The binder covered a patch formed mainly by two helical stretches of a bacterial molybdopterin-guanine dinucleotide biosynthesis protein B (MobB) domain-containing protein. One stretch mixed small hydrophobic side chains with mostly basic ones, and the other set alanines beside acidic residues.

Target sequence: MTVKAVSFVAKSGTGKTTLLEKVIVHLKARGYKVGVIKHDAHRFDIDHPGKDSHRLTAAGADTMLISSPEKLAIVKKHTQSPPIEELIETYFSDMDIVVTEGFKKSGMPKIEVNRQERSTTLLCRGEAYDPTLIAVASDADLDLDVPVLDLNDPAAVADFIEETFLQ

Starting minibinder, 73 residues: NKEEEKADKELLKILKENPKAKKIFKKASEKQKEKLFKILRNFYRFPLLNKEYREAYDSELNYQFKKVEKELQ

Predicted structure:
């Protein structure tokens, strides 16, 4: 199974999610199947109180799946989060690429998103060296040992991903 | 199919209305032409599209025309 994966990492408030949304659309326009994994260190709730699906989960169902002709959603309870590799293999085997939001401590290739207004130091090069960093998307022209991509040119970021993982 | 024909017709209309794009397209390889057609075909493949997504597909189309132009030099 050769599903490729890349992680977007950033300090909070840099516009990582906004860039990732645009990059996904560009990759989709090019014909790729794109999966997304978001790491949330806190509790989250994607389902709404009062819905039948929410009530069944609240009653104690360990896994709830809702299916329609257009989409499927699953809420699966864990006591321990699976490794990211297992999540990719289990849920994303039919994708060309998986993009993760977060997972800085994983061994996956990383693109760091940087905005100078937010910080002049990088997560992956400033205080600690992360050898899995493969590029930085920034609003500034940085002197780094990896490619620096234009934060405001999502098509070029998609181009980098395509050249690195999909060619 | 109908969506692909609509997408292809739309690209051909863009070429008719934009001489620079038409010139680039005529010089493009068959592989490059296929990529250009694919962008709008992918747009019409996803029926829950809205204006925001269309603008991103147009941006990708423009980006790819510029890339083809650069490769021809």
């Amino acid at each position: 199974m050769t599903v490729k994966a890349v992680s977007f990492v950033a300090k909070s408030g840099t516009g990582k999610t906004t860039l990732l949304e645009k990059v996904i659309v560009h990759l989709k326009a090019r014909g790729y199947k794109v999966g997304v994994i978001k790491h949330d260190a806190h509790r989250f709730d994607i389902d709404h109180p009062g819905k039948d699906s929410h009530r069944l989960t609240a009653a104690g169902a360990d896994t709830m799946l809702i299916s329609s002709p257009e989409k499927l959603a699953i809420v699966k309870k864990h006591t321990q989060s699976p490794p990211i590799e297992e999540l990719i293999e289990t849920y994303f085997s039919d994708m060309d690429i998986v993009v993760t939001e977060g997972f800085k401590k994983s061994g996956m290739p990383k693109i760091e998103v940087n905005r100078q207004e937010r910080s002049t130091t990088l997560l992956c090069r400033g205080e600690a060296y992360d050898p899995t960093l493969i590029a930085v998307a920034s609003d500034a022209d940085l002197d780094l040992d990896v490619p620096v991509l234009d934060l405001n040119d999502p098509a070029a970021v998609a181009d980098f991903i395509e050249e690195t993982f999909l060619q | 199919n109908k969506e692909e024909e609509k997408a292809d017709k739309e690209l051909l209309k863009i070429l008719k209305e934009n001489p620079k794009a038409k010139k680039i397209f005529k010089k493009a390889s068959e592989k490059q032409k296929e990529k250009l057609f694919k962008i709008l075909r992918n747009f019409y493949r996803f029926p829950l599209l809205n204006k925001e997504y269309r603008e991103a597909y147009d941006s990708e189309l423009n980006y790819q025309f510029k890339k083809v132009e650069k490769e021809l030099q």

On the target, the first stretch carried Glu21, Lys22, Val25, His26, Lys28, Ala29 and Arg30, and the second Ala155, Ala156, Asp159 and Glu163. None of these binders was made or assayed; structures and outcomes alike were computed. All edits were to the binder, and each trial was compared with the parent sequence, the best design up to that point.

## Trial 1: Helices 3 and 4

Lys38Asn + Tyr53Asp + Gln64Asp was predicted to diminish binding. The edits made these helices more negative and removed an aromatic ring. Neither the starting design nor the variant could be placed reliably on the target, so contacts offered no explanation.

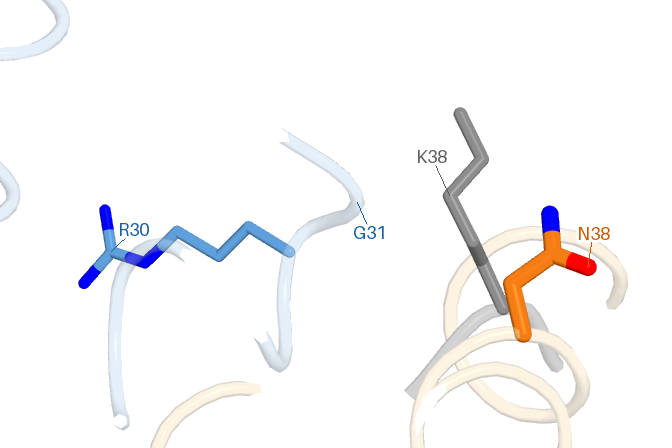
Lys38Asn is shown with the old side chain in gray, the new one in orange, and target Arg30 and Gly31 in blue. These views use one predicted model apiece and draw its polar contacts as dashes; only those that persist from model to model count as bonds in the text.

## Trial 2: Aromatics to aspartate

Phe46Asp + Tyr63Asp gave a predicted loss. Short carboxylates replaced rings in a loop and on helix 4, and the binding mode remained uncertain.

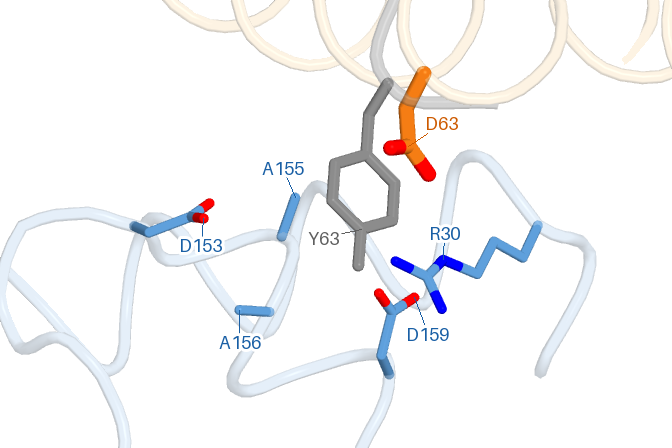
Tyr63Asp is shown near target Arg30, Ala155, Ala156 and Asp159.

## Trial 3: Along helix 4

With Tyr53Gln + Tyr57Trp + Glu60Lys, predicted binding was reduced. One face of the helix lost a ring, had another enlarged and had a charge reversed, but there was no dependable complex in which to judge these changes.

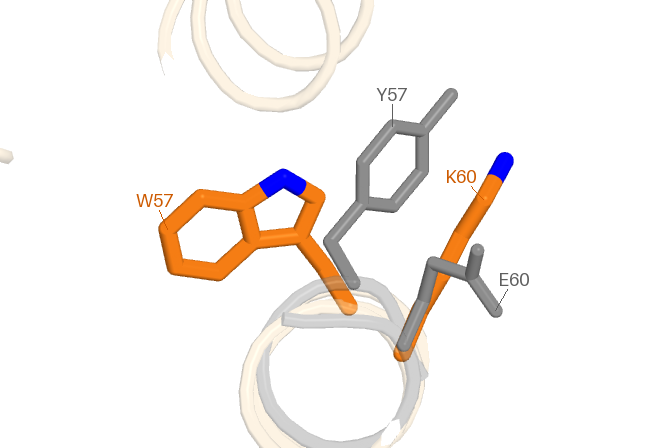
Glu60Lys and Tyr57Trp are shown with the old binder superimposed on the new pose and no target residue in range.

## Trial 4: Positions 56 and 60

Ala56Thr + Glu60His was expected to hurt. The edits added a small polar branch and removed an acid a turn apart on helix 4, and the binder still had no settled placement.

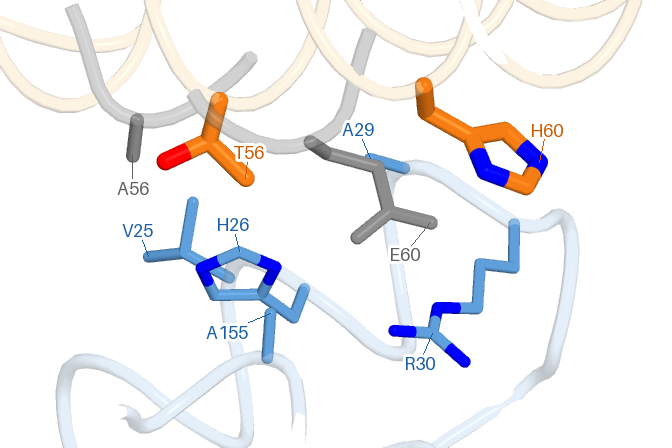
Glu60His and Ala56Thr appear beside target Val25, His26, Ala29 and Arg30.

## Trial 5: Shorter side chains

Ile39Val + Glu60Asp brought a predicted loss. Each edit trimmed a carbon while keeping the residue's chemistry. The complex was again too uncertain to interpret, and the starting design remained the parent sequence.

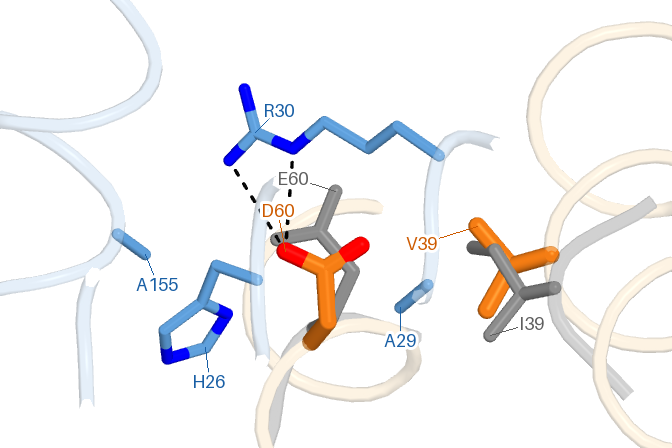
Glu60Asp and Ile39Val are drawn with target His26, Ala29, Arg30 and Ala155.

## Trial 6: Positions 46 and 56

Phe46Ile + Ala56Val was predicted to boost binding, and both edits were carried forward. The binder now had a defined pose. Its Val56, on helix 4, nestled against target Lys22, Val25 and His26, while Ile46 in the loop made no consistent contact. Valine plausibly suited the nonpolar surface those side chains offered, although neither edit was tried alone.

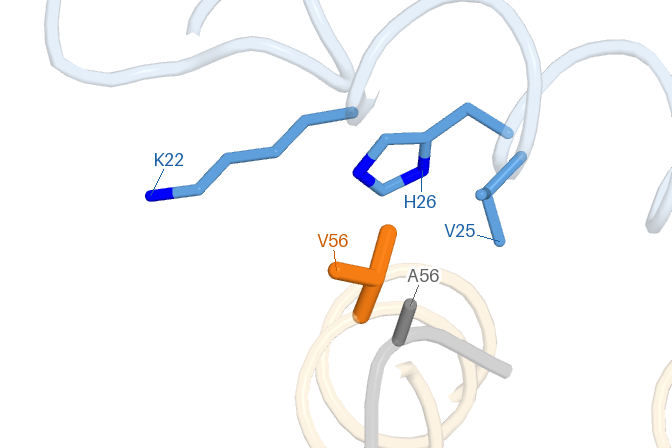
Ala56Val is shown with target Lys22, Val25 and His26.

## Trial 7: Positions 56 and 64

Val56Trp + Gln64Asp produced a large predicted loss. Val56 had fitted against target Lys22, Val25 and His26, and Gln64 had grazed target Arg30; afterwards the pose was no longer reliable. The indole may have been too bulky for the valine's site, though the new acid could also have contributed.

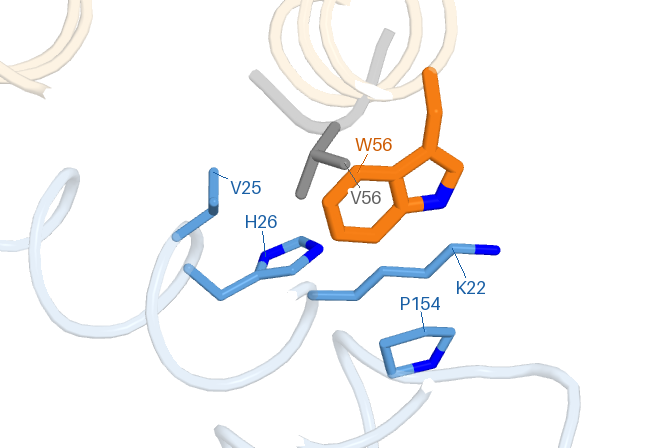
Val56Trp appears among target Lys22, Val25, His26 and Pro154.

## Trial 8: Positions 38 and 60

After Lys38Arg + Glu60Tyr, the modelled interface deteriorated sharply. Lys38 had only skimmed target Ala29, Arg30 and Gly31. Glu60, however, had hydrogen-bonded to target His26, lain against Ala29 and Arg30, and formed a salt bridge with that arginine. Tyrosine could not supply the charge, a likely reason why the variant had no clear pose, although the edits were not separated.

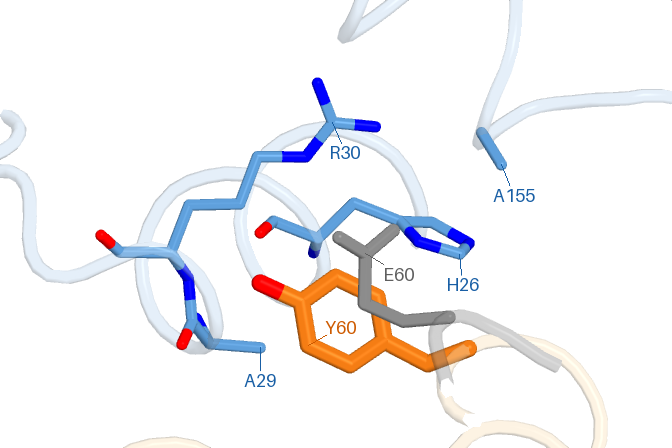
Glu60Tyr is overlaid on the earlier design's pose, beside target His26, Ala29 and Arg30.

## Trial 9: The hydroxyl at 63

Tyr63Phe left predicted binding essentially unchanged and was not kept. The ring still rested on target Ala155, Ala156 and Asp159. Its hydrogen bond to Asp159 disappeared, while binder Lys67 gained a salt bridge to target Glu163. Either the hydroxyl mattered little or the new ion pair offset its removal.

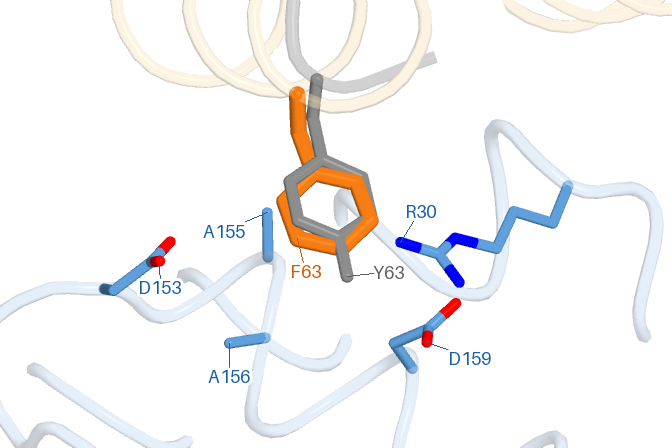
Tyr63Phe is drawn with target Ala155, Ala156 and Asp159.

## Trial 10: Positions 39 and 63

Ile39Glu + Tyr63Thr was expected to hurt badly. Ile39 had brushed target Ala29, and Tyr63 had covered target Ala155, Ala156 and Asp159; the variant could not be positioned with confidence. Threonine was probably too small to replace the ring, and a charge at 39 may also have disturbed the binder's packing.

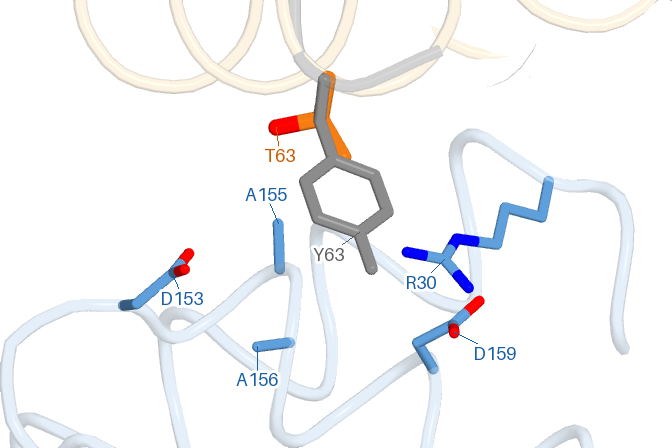
Tyr63Thr is overlaid on the earlier design's pose, near target Ala155, Ala156 and Asp159.

## Trial 11: Positions 59 and 63

Ser59Asp + Tyr63Phe gave a predicted gain and became the parent sequence. Phe63 kept the ring's packing without the hydrogen bond, and binder Lys67 again paired with target Glu163. Ser59 had lightly touched target His26; Asp59 did likewise and just reached target Ala155. Binder Leu49 met target Val25, while binder Tyr57 left target Val25 and Ala29.

Since Tyr63Phe alone had been neutral, Asp59 made the difference in this background, perhaps through attraction to the target's nearby basic side chains.

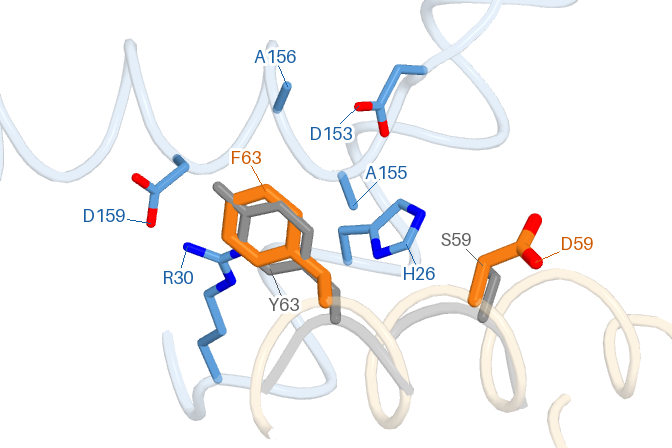
Tyr63Phe and Ser59Asp are shown with target His26, Arg30, Ala155, Ala156 and Asp159.

## Trial 12: Position 65

With Phe65Ile the modelled interface improved, and the edit was retained. Neither side chain at this helix 4 position engaged the target steadily. Binder Tyr57 returned to target Val25 and Ala29, binder Leu49 withdrew from that valine, and binder Tyr53 lost its hydrogen bond and packing with target Glu21. The effect seemed indirect, possibly a change in how the helix sat.

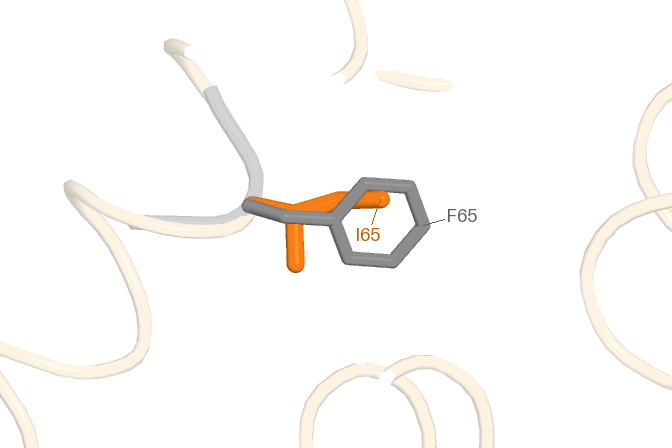
Phe65Ile is shown with no target residue near enough to draw.

## Trial 13: Lysines on helices 2 and 3

Lys26Glu + Lys35Arg + Lys38Glu was expected to help, and all three edits entered the parent sequence. Binder position 26 had no stable contact before or after, 35 gave up a glancing contact with target Glu162, and 38 still grazed target Ala29 but no longer Arg30. Binder Lys67 came close to the like-charged target Arg30. These contacts did not explain the gain; a less positive binder may have better suited the target's basic stretch.

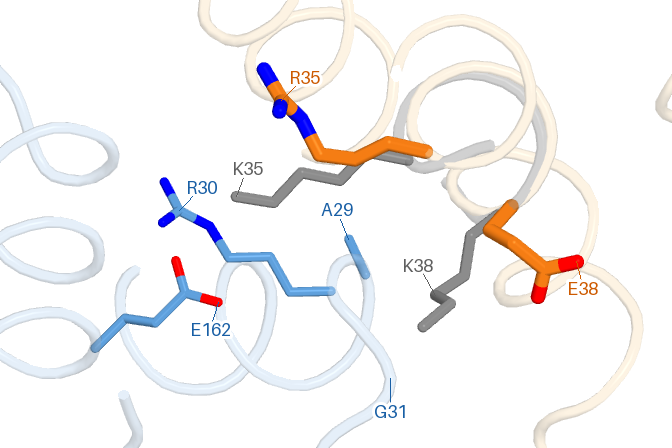
Lys38Glu and Lys35Arg appear with target Ala29, Arg30, Gly31 and Glu162.

## Trial 14: Position 57

Tyr57Leu greatly reduced predicted binding. The tyrosine had lain across target Val25 and Ala29, whereas leucine held no lasting contact. Binder Glu60 also lost its packing with target Ala29, although binder Ile39 settled against that alanine and the adjacent Arg30. Leucine apparently lacked the reach or flat face of the ring.

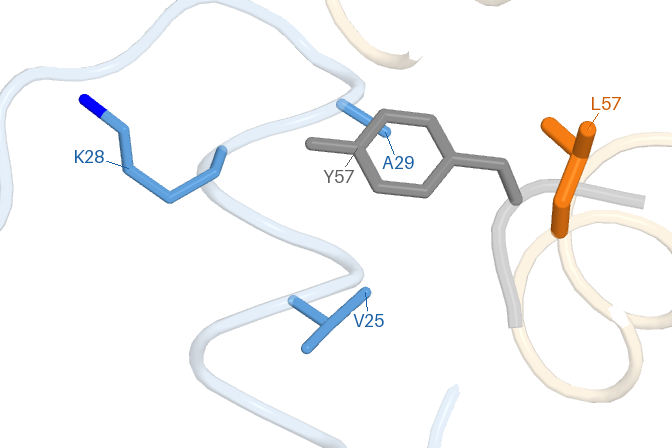
Tyr57Leu is drawn beside target Val25, Lys28 and Ala29.

## Trial 15: Helices 1 and 4

Lys6Glu + Lys51Pro + Glu69Ala was predicted to diminish binding severely. None of these positions contacted the target steadily before or after. Even so, binder Tyr57 and Glu60 slipped off target Ala29, while binder Phe43 moved onto it and binder Val56 reached target Lys22. Proline may have distorted helix 4, but this trial could not single it out.

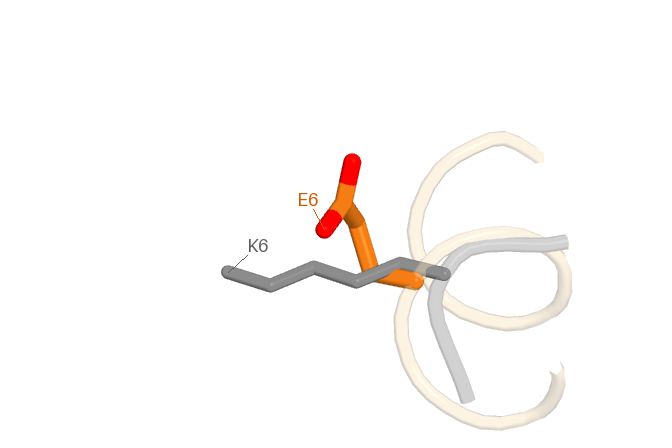
Lys6Glu is shown with no target residue within range.

## Trial 16: Positions 43 and 61

A large predicted loss followed Phe43Gly + Leu61Ile. Neither position had a persistent target contact in either design. Binder Glu60 came away from target Ala29, and binder Arg35 leaned on target Arg30, hydrogen-bonding to its backbone. Swapping a ring for flexible glycine may have loosened helix 3, though Leu61Ile on helix 4 could have shared the blame.

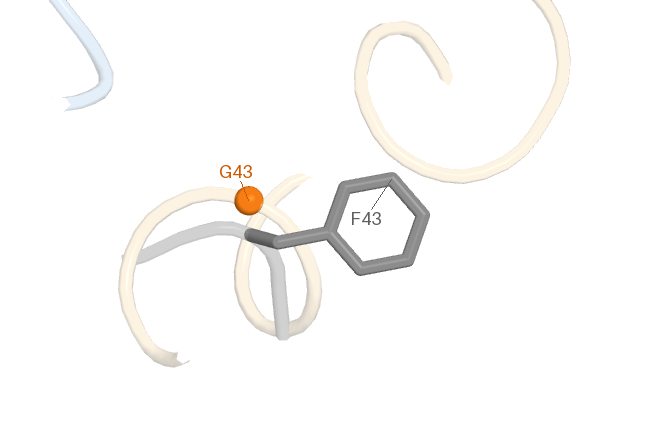
Phe43Gly appears without any target residue close enough to draw.

## Trial 17: Positions 6 and 69

With Lys6Glu + Glu69Ala, the modelled interface deteriorated markedly, so the proline of trial 15 was not needed for a large loss. Neither site engaged the target, yet binder Tyr57 left target Val25 and Ala29, and binder Glu60 left that alanine too. New contacts from binder Arg35 to target Arg30 and binder Phe43 to target Val25 did not compensate. Altered charge interactions within the binder were one possible cause.

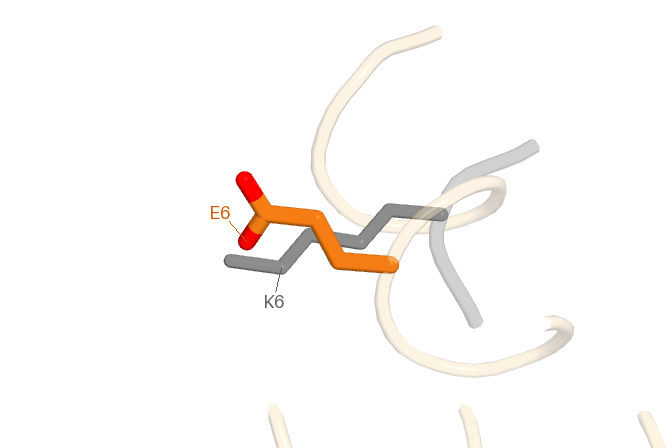
Lys6Glu is drawn with no target residue nearby.

## The best design and what the target wanted

The best design came from trial 13, with predicted binding far improved over the start and a confidently modelled interface. It carried Lys26Glu + Lys35Arg + Lys38Glu + Phe46Ile + Ala56Val + Ser59Asp + Tyr63Phe + Phe65Ile.

Final sequence: NKEEEKADKELLKILKENPKAKKIFEKASEKQKERLFEILRNFYRIPLLNKEYREVYDDELNFQIKKVEKELQ

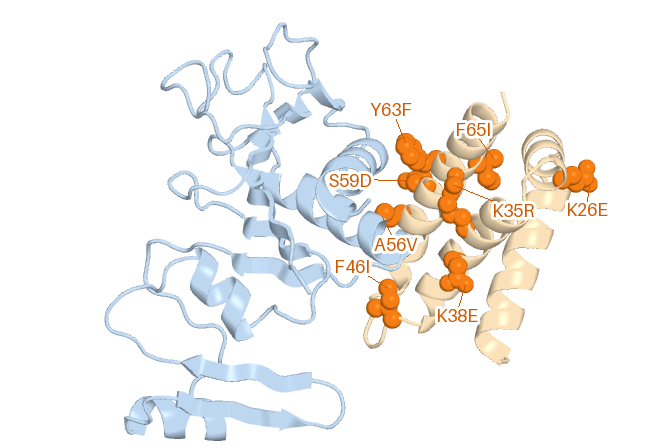
The whole final complex is shown with the target in pale blue, the binder in pale orange and side chains that differ from the start as orange spheres.

The predictions favored a binder whose helix 4 spanned both target stretches. Around target Val25, His26 and Ala29, they favored a compact hydrophobe at 56 and an aromatic ring at 57, accompanied by Tyr53. Glutamate at 60 suited target His26 and Arg30, with aspartate beside it at 59. A ring at 63, with no need for a hydroxyl, covered target Ala155, Ala156 and Asp159, and binder Lys67 paired with target Asp159 and Glu163. Outside that helix, binder Asn42 hydrogen-bonded to the backbone of target Ala29, and binder Ile46 rested on target Lys28.

The predictions argued against leucine at 57 and, from combined edits only, against great bulk at 56, replacing Glu60, a small polar residue at 63 and glycine at 43. They also favored caution away from the interface, where changing Lys6 and Glu69 together brought a large predicted loss.